Designing a nanobody against ComFB

A helical glutamate stands out on the target, the bacterial late competence development protein ComFB: it is charged, yet the starting nanobody surrounds it with a tyrosine, a leucine and a serine. Every structure and binding outcome here is computed rather than measured.

Target sequence: MEGLVNMMEETVLKKIDELWETTDGCKCQKCKLDIATYALNRLPPRYVHSLQGKLIHRFNASTAQSDAEITSCVYQAVKLVEKNPNHSREEAIYTQ

Starting nanobody: DVQLVESGGGLVQAGGSLRLSCAASGFTFRYYIEYWGRQAPGKGREWVSGILSWDGSTAYASSVKGRFTISRDNAKNTLYLQMNNLKPEDTALYYCVKIPLSEYARRGGSIDFGYWGQGTQVTVSS

The predicted pose of the binder on its target:
Amino acid sequence: MEGLVNMMEETVLKKIDELWETTDGCKCQKCKLDIATYALNRLPPRYVHSLQGKLIHRFNASTAQSDAEITSCVYQAVKLVEKNPNHSREEAIYTQ
Amino acid sequence: DVQLVESGGGLVQAGGSLRLSCAASGFTFRYYIEYWGRQAPGKGREWVSGILSWDGSTAYASSVKGRFTISRDNAKNTLYLQMNNLKPEDTALYYCVKIPLSEYARRGGSIDFGYWGQGTQVTVSS
């Protein structure tokens, strides 16, 4: 699996940044990771190995249909974590 | 082969400072979590500080916040922990961990998976 890149990582992280600014939830590192975890487990991975594969993914992800599907998934993740953070104030830092 | 090698530990008197390094080789993931953990004798592992590869955001355990600073040199693929105002309770084996983001997600958000270094001993005398 070395050399393979899941392009959904990039796409999801960009969507989190776009949507996060409009929410009132906790924005700590743990909550960001929980949002990313939820979204990445609910979206099909897009493993690529080449520059051409990266460009194809970016083009496909920018279509209105794919963008809406990815955005909806990430937005659901943001709202879920906002409502149910997996930490107390003392646990806002990452714990094992 | 991925290797993480910690260095910079040693014996220091309370109030002193140390800088830990974790040099990585063979690790090529762009999106990952990395962190420093520590384990004192007879105690469980404690997460100390972490950093996200894609935005550089940091987090600290409450016991070290304000005294420790995590940083990274991307060109050298090296993680650092600057430890100031050290206390005897900071005595522990310090280790670094790197976790690819997709593996973190696949494991349900566990920090127990990933690539681990062997650790460097920090001993703070009174």
């Amino acid at each position: 699996m070395e050399g393979l890149v899941n392009m959904m990582e990039e796409t999801v992280l960009k969507k989190i940044d776009e949507l996060w600014e409009t929410t009132d939830g906790c924005k700590c590192q743990k909550c960001k990771l929980d949002i990313a975890t939820y979204a990445l487990n609910r979206l099909p991975p897009r493993y690529v190995h080449s520059l051409q594969g990266k460009l194809i993914h970016r083009f496909n992800a920018s279509t209105a249909q794919s963008d809406a599907e990815i955005t909806s998934c990430v937005y659901q993740a943001v709202k879920l974590v906002e409502k149910n953070p997996n930490h107390s104030r003392e646990e806002a830092i990452y714990t094992q | 082969d991925v290797q993480l090698v910690e260095s910079g530990g040693g014996l220091v008197q309370a109030g002193g400072s140390l800088r830990l390094s974790c040099a990585a080789s063979g690790f090529t993931f762009r999106y990952y979590i990395e962190y420093w953990g520590r384990q004192a004798p007879g105690k469980g592992r404690e997460w100390v500080s972490g950093i996200l590869s894609w935005d550089g955001s940091t987090a600290y355990a409450s016991s070290v916040k304000g005294r420790f600073t995590i940083s990274r040199d991307n060109a050298k693929n090296t993680l650092y922990l600057q430890m100031n105002n050290l206390k005897p309770e900071d005595t522990a084996l310090y280790y670094c961990v790197k976790i690819p983001l997709s593996e973190y997600a696949r494991r349900g958000g566990s920090i127990d998976f990933g690539y681990w270094g062997q650790g460097t001993q920090v001993t703070v005398s009174s």

Numbering runs sequentially along each chain, not by an antibody scheme. The glutamate is the target's Glu9, and the site also includes its Leu13, Gln29, Leu33, Leu40 and Tyr94. Replacements are always in the binder, and each candidate is built from and compared with the current lead, initially the starting nanobody.

Q: Do S102G and Y104I, both in CDR3, weaken or strengthen binding?

A: They greatly weaken predicted binding. The binder's Ser102 hydrogen-bonds to the target's Asn6 and Glu9, while its Tyr104 rests on target Leu33 and hydrogen-bonds to target Tyr94. Glycine and isoleucine lack the hydroxyls for those bonds, which may be why no reliable pose emerges.

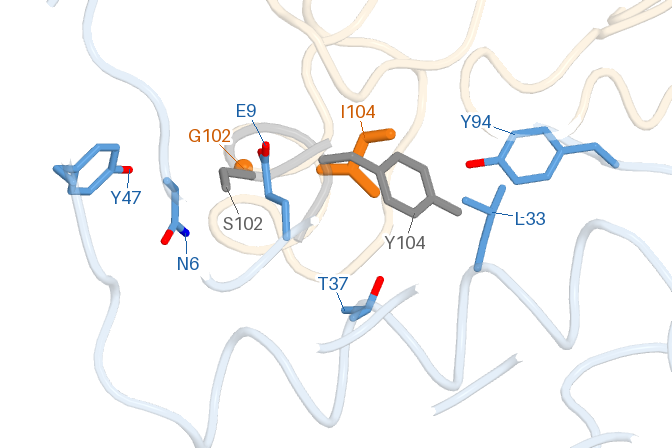
S102G and Y104I overlaid on the earlier pose near target Asn6, Glu9, Leu33 and Tyr94, with old side chains gray, new ones orange and target residues blue. In every panel, a dashed line is a polar contact in that particular model; the text counts only contacts that most of the models share.

Q: Does pairing L101V with Y104H improve binding, or is it a liability?

A: It is predicted to be a serious liability. In CDR3, Leu101 lies against the target's Glu9, Leu13 and Leu40. Valine has less reach, and histidine is smaller and more polar than tyrosine, so hydrophobic contact probably suffers. The candidate cannot be placed with confidence.

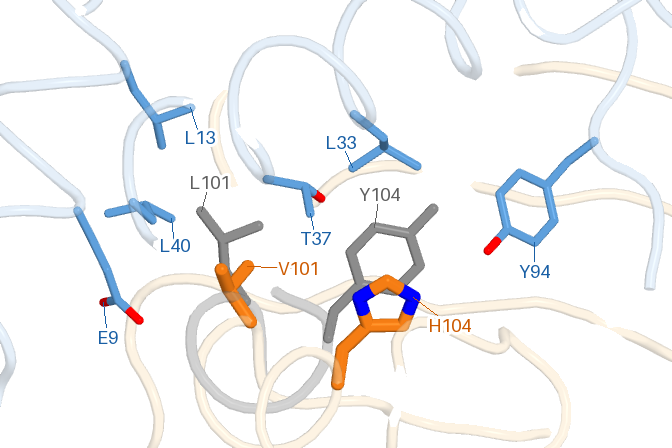
L101V and Y104H on the earlier pose, near target Leu13, Leu33 and Leu40.

Q: Are I51V in CDR2 and S102H likely to hurt the interaction?

A: Yes, the prediction is that they hurt it. Binder position 51 only grazes target Gln29 either way. His102 keeps the backbone hydrogen bond to target Glu9 but loses serine's side-chain bonds. Gains elsewhere, including a salt bridge from binder Arg30 to target Glu10, apparently fail to compensate.

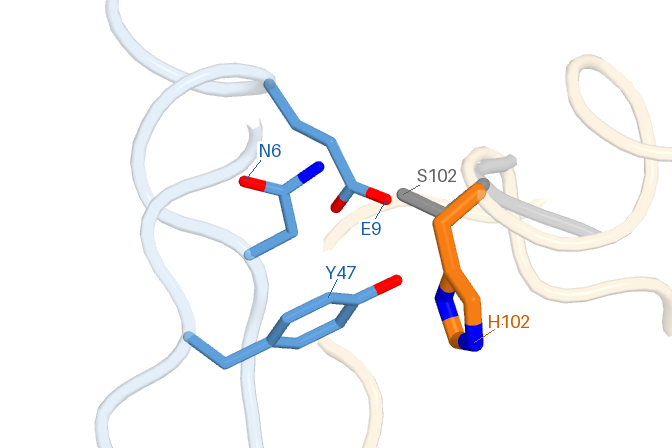
S102H beside target Asn6, Glu9 and Tyr47.

Q: If G50S in CDR2 and D112I in CDR3 go into the binder, is the complex more or less stable?

A: More stable, as modelled, and this candidate becomes the current lead. Gly50 hardly reaches the target's Gln29, whereas Ser50 makes backbone and side-chain hydrogen bonds with it; a small hydroxyl suits a glutamine's amide. Binder position 112 has no lasting contact before or after. The pose also shifts, so the new bonds are a plausible but unproven cause.

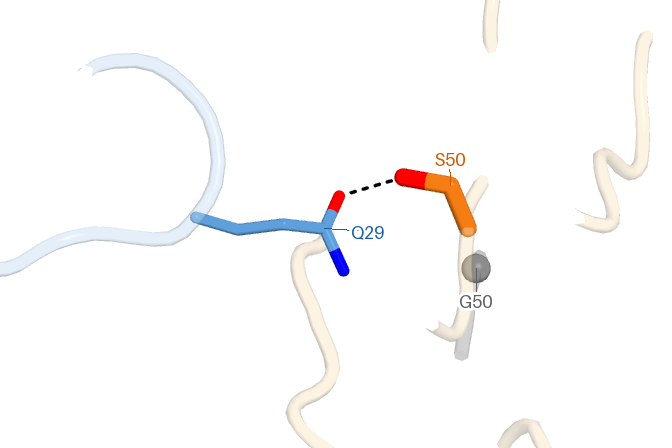
G50S beside target Gln29.

Q: Would passing over L101V with A105R mean missing a better binder?

A: No, predicted binding falls sharply, and no dependable pose remains. In CDR3, Ala105 nestles against the target's Thr37 and Leu40, with a backbone hydrogen bond to target Asn41. Arginine may be too bulky there, while valine again shortens the binder's Leu101.

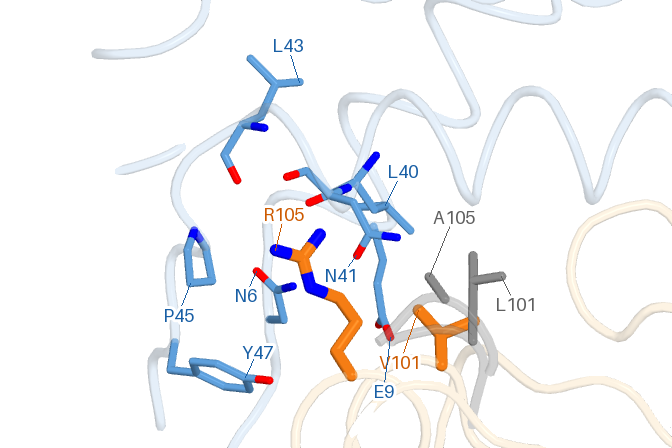
L101V and A105R on the earlier pose, near target Glu9, Leu40 and Asn41.

Q: Would S102K with A105G help or hurt the interaction?

A: Hurt, and badly, in the prediction. Lysine might seem a natural partner for the target's Glu9, but it is much longer than the serine that bonds there. Glycine meanwhile removes the methyl facing target Thr37 and Leu40. With the pose uncertain, either could be responsible.

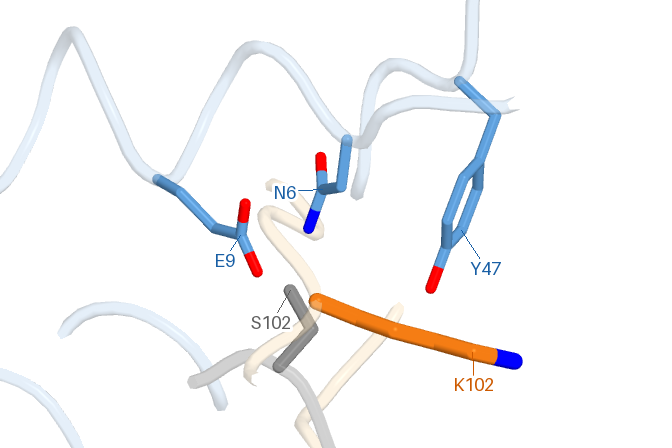
S102K on the earlier pose, near target Asn6 and Glu9.

Q: Do A59P in CDR2 and S110F in CDR3 weaken or strengthen binding?

A: They weaken computed binding severely, leaving no trustworthy pose. In the current lead, Ala59 touches the target's Gln29 and Ser110 has no regular partner. Proline restricts the backbone and removes its amide hydrogen, so it may distort CDR2, though this pair cannot separate the replacements.

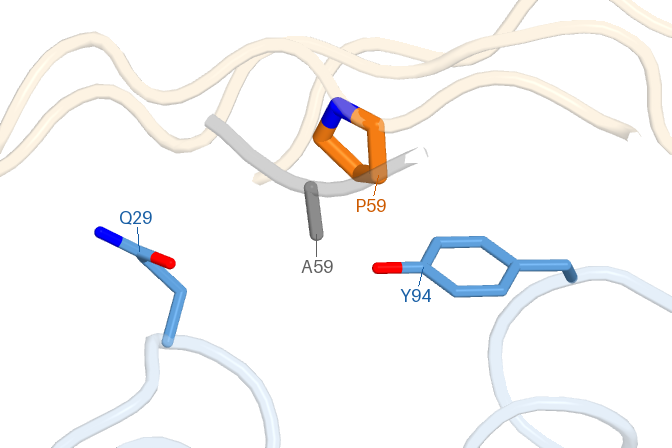
A59P near target Gln29 and Tyr94.

Q: Do Y104F and G109F, both in CDR3, improve binding, or are they a liability?

A: They are a predicted liability. Phe104 rests on the target's Leu33 just as tyrosine does in the current lead, where the bond to target Tyr94 is already gone. Phe109 turns a glancing contact with target Ile93 into real packing. These contacts do not explain the decline.

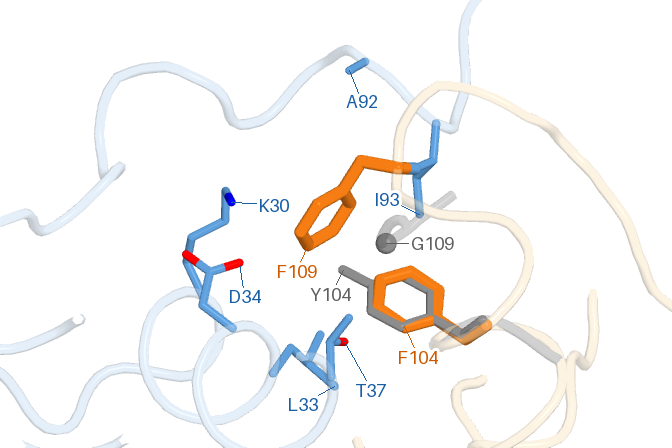
Y104F and G109F near target Leu33, Thr37 and Ile93.

Q: Is combining L52F with Y104L likely to hurt the interaction?

A: Yes, it is expected to hurt a great deal. The binder's Leu52, in CDR2, sits against target Gln29 and Leu33, and its Tyr104 shares that leucine. Both replacements are hydrophobic, yet no convincing pose results, suggesting that shape matters here as well as greasiness.

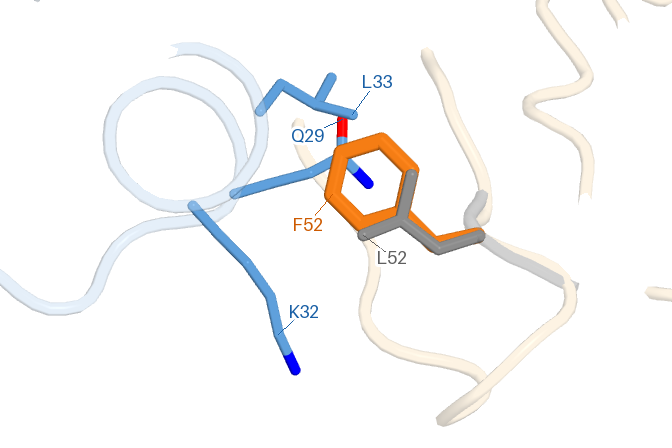
L52F on the earlier pose, near target Gln29 and Leu33.

Q: With S50G and S102L in the binder, is the complex more or less stable?

A: Far less stable, as computed. Reverting to Gly50 gives up the hydrogen bonds to target Gln29. Leu102 still touches target Asn6 and Glu9 but bonds to neither. The pose shifts, and binder Leu101 leaves target Glu9. Packing seems a poor substitute for polar partners.

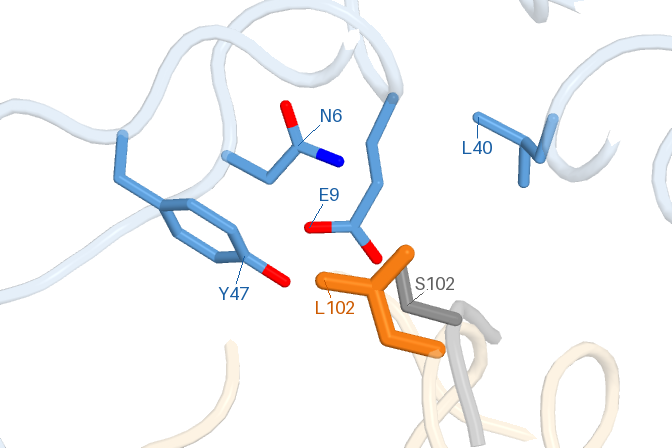
S102L among target Asn6, Glu9, Leu40 and Tyr47.

Q: Would passing over S102L with A105R mean missing a better binder?

A: No, expected binding is much poorer, and the binder's placement becomes uncertain. Leucine lacks the hydroxyl that serves the target's Asn6 and Glu9, and arginine probably crowds target Thr37 and Leu40, where alanine fits closely.

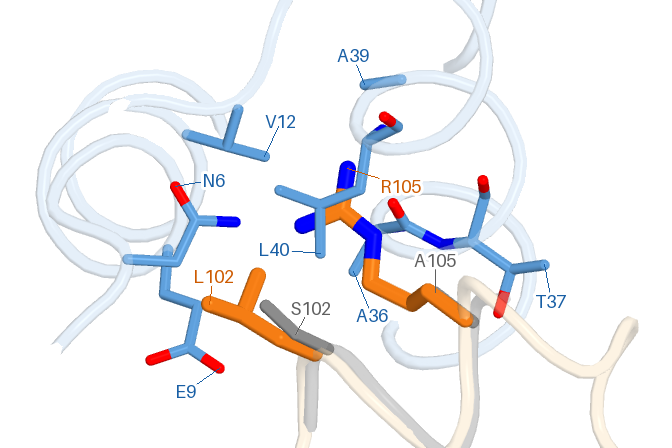
S102L and A105R on the earlier pose, near target Glu9, Thr37 and Leu40.

Q: Would Y104S with A105V help or hurt the interaction?

A: Hurt, by a wide predicted margin, with no clear pose. Serine removes the ring covering the target's Leu33, and valine adds a branch against target Thr37 and Leu40. Even that modest growth may be too much, although the lost ring alone could account for the result.

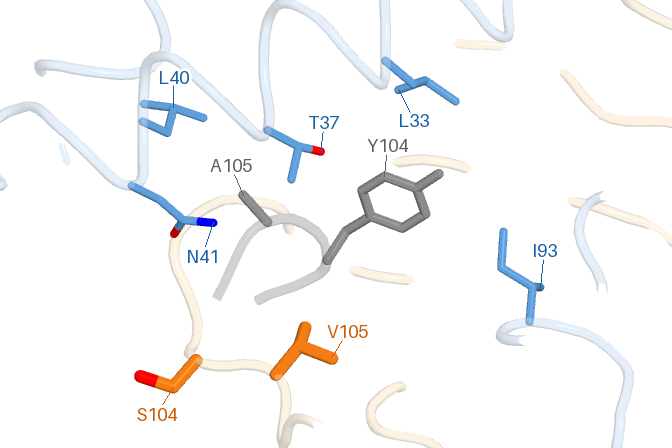
Y104S and A105V on the earlier pose, near target Leu33, Thr37 and Leu40.

Q: Do Y35F in CDR1 and L52D weaken or strengthen binding?

A: They weaken modelled binding drastically, and the pose is unresolved. The current lead's Tyr35 leans on target Tyr94, and phenylalanine at least retains a ring. Aspartate is the harsher change chemically, putting a charge where binder Leu52 meets target Gln29 and Leu33. Burying it is probably costly.

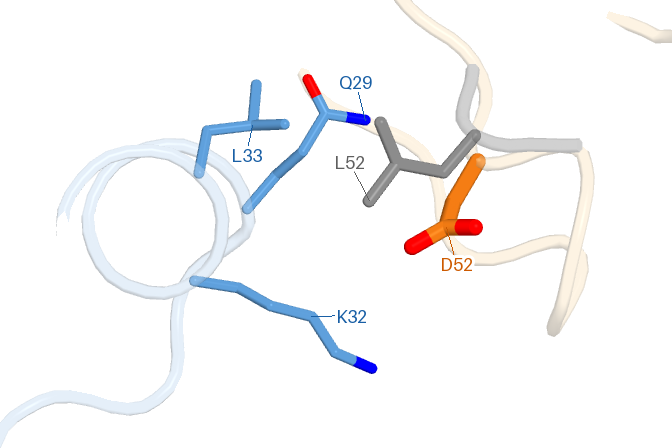
L52D on the earlier pose, near target Gln29, Lys32 and Leu33.

Q: Does pairing D55I in CDR2 with S102F improve binding, or is it a liability?

A: It is a major liability in the prediction. Ile55 touches the target's Lys32 but cannot keep aspartate's salt bridge. Phe102 retains the backbone bond to target Glu9 and reaches target Tyr47, yet serine's side-chain bonds vanish and binder Leu101 slips off Glu9. The added bulk apparently cannot repay those losses.

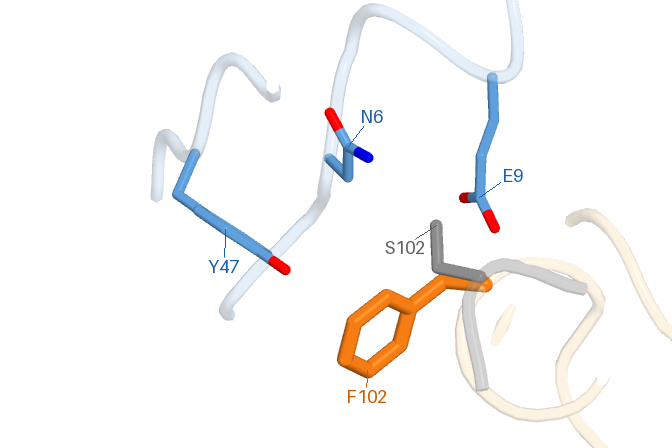
S102F beside target Asn6, Glu9 and Tyr47.

Q: Are L52Y and A59Q, both in CDR2, likely to hurt the interaction?

A: Yes, predicted binding declines. Tyr52 keeps contact with target Gln29 but loses target Leu33, and Gln59 leaves Gln29 to brush target Lys30. In the shifted pose, binder Trp54 and Asp55 bond to Gln29, while binder Ser50 loses its bonds and Asp55 its salt bridge. Larger side chains seem to push CDR2 out of position.

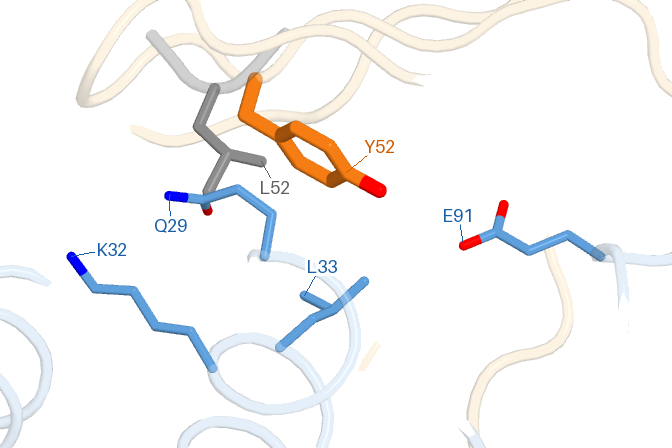
L52Y near target Gln29, Lys32 and Leu33.

Q: If D55G and S110F go into the binder, is the complex more or less stable?

A: About equally stable, as modelled, so neither is carried forward. Gly55 gives up the salt bridge to target Lys32, while Phe110 finds target Thr95 and binder Arg30 moves away from the like-charged target Arg58. Losses and gains may cancel. That S110F is tolerated here also casts suspicion on its earlier partner, A59P.

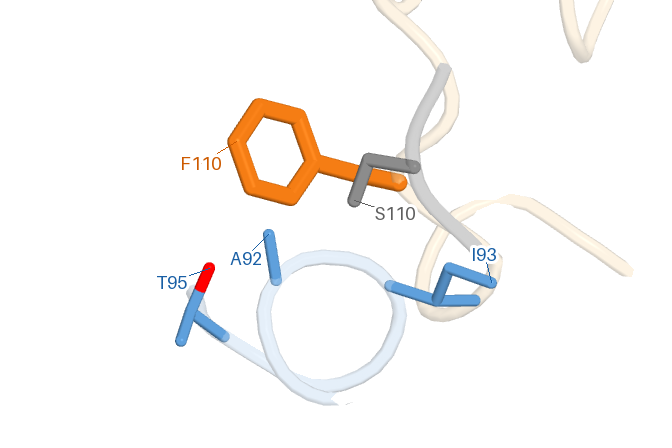
S110F near target Ala92, Ile93 and Thr95.

Q: Would passing over I51T in CDR2 with I111G in CDR3 mean missing a better binder?

A: Yes, this candidate is predicted to bind better and becomes the current lead. Thr51, like isoleucine, only skims target Gln29. Ile111 scarcely meets target Tyr94, but Gly111 forms a backbone-to-backbone hydrogen bond with target Ile93, perhaps because glycine lets the loop approach. The binder's Trp47 and Ile112 gain packing on target Glu91 and Tyr94 respectively, and its Ser57 adds a bond to Gln29. Neither replacement is tested alone.

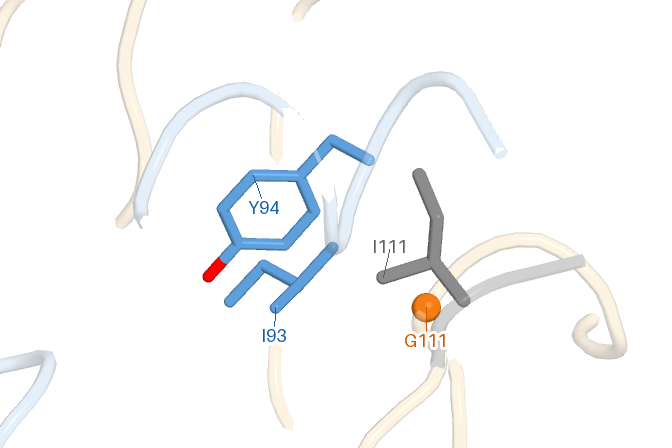
I111G beside target Ile93 and Tyr94.

Q: Would Y31H in CDR1 with W54R in CDR2 help or hurt the interaction?

A: Hurt, and heavily, by computation; no credible pose survives. The binder's Tyr31 spans target Glu9, Glu10 and Leu13, and its Trp54 bridges target Leu13 and Leu33. Despite the nearby acids, a smaller ring and a positive charge probably cover these leucines poorly.

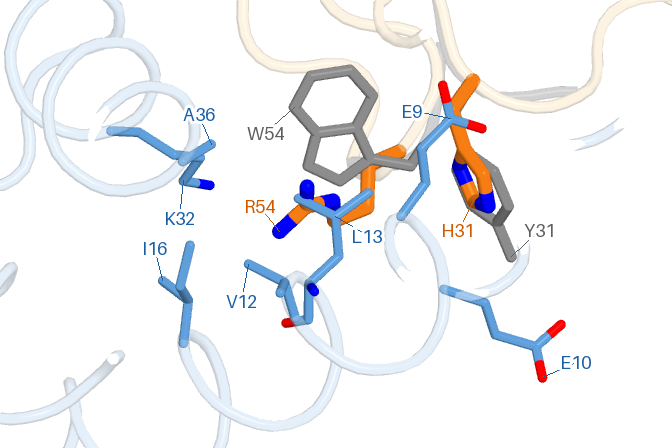
Y31H and W54R on the earlier pose, near target Glu9, Glu10 and Leu13.

Q: Do D55E and Y104E weaken or strengthen binding?

A: They greatly weaken predicted binding, with no settled pose. Glu55 preserves the charge that pairs with target Lys32, though on a longer arm. Glu104 replaces a ring lying on target Leu33 and Ile93 with a carboxylate, a likely mismatch for that hydrophobic surface.

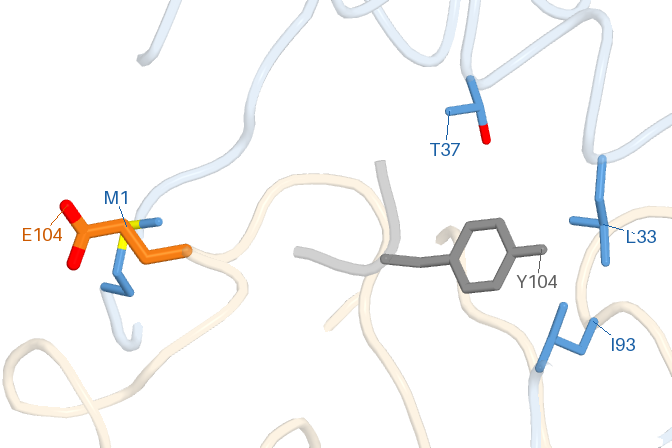
Y104E on the earlier pose, near target Leu33, Thr37 and Ile93.

The best design overall carries G50S, I51T, I111G and D112I. It is predicted to bind far better than the start, with a confidently modelled interface.

Final nanobody: DVQLVESGGGLVQAGGSLRLSCAASGFTFRYYIEYWGRQAPGKGREWVSSTLSWDGSTAYASSVKGRFTISRDNAKNTLYLQMNNLKPEDTALYYCVKIPLSEYARRGGSGIFGYWGQGTQVTVSS

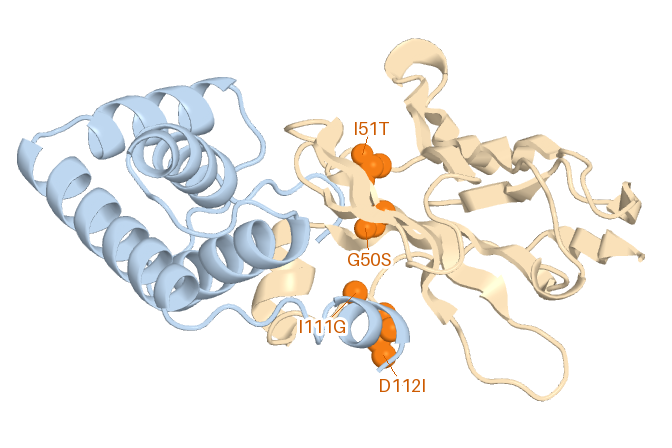
The whole final complex, with the target pale blue, the binder pale orange and side chains that differ from the start as orange spheres.

The predictions favor a binder that covers the target's leucines with well-fitted hydrophobic side chains. On the binder, that means aromatic Tyr31, Trp54 and Tyr104 with Leu52 and Leu101 over the target's Leu13, Leu33 and Leu40, plus a compact Ala105 against target Thr37. They also favor small hydroxyls at the polar sites: binder Ser102 for target Asn6 and Glu9, and binder Ser50 and Ser57 for target Gln29. The salt bridge from binder Asp55 to target Lys32 appears more negotiable.

Near the target's C-terminus, the favored design sets the backbone of Gly111 against target Ile93, and gathers its Ile33, Tyr35, Trp47 and Ile112 around target Tyr94.

Because replacements come in pairs, lessons about single positions remain inferences. Still, the predictions argue against replacing the binder's Ser102 or Tyr104, shortening its Leu101, resizing its Ala105, enlarging its residues 52 and 59, or placing charges against the target's leucines.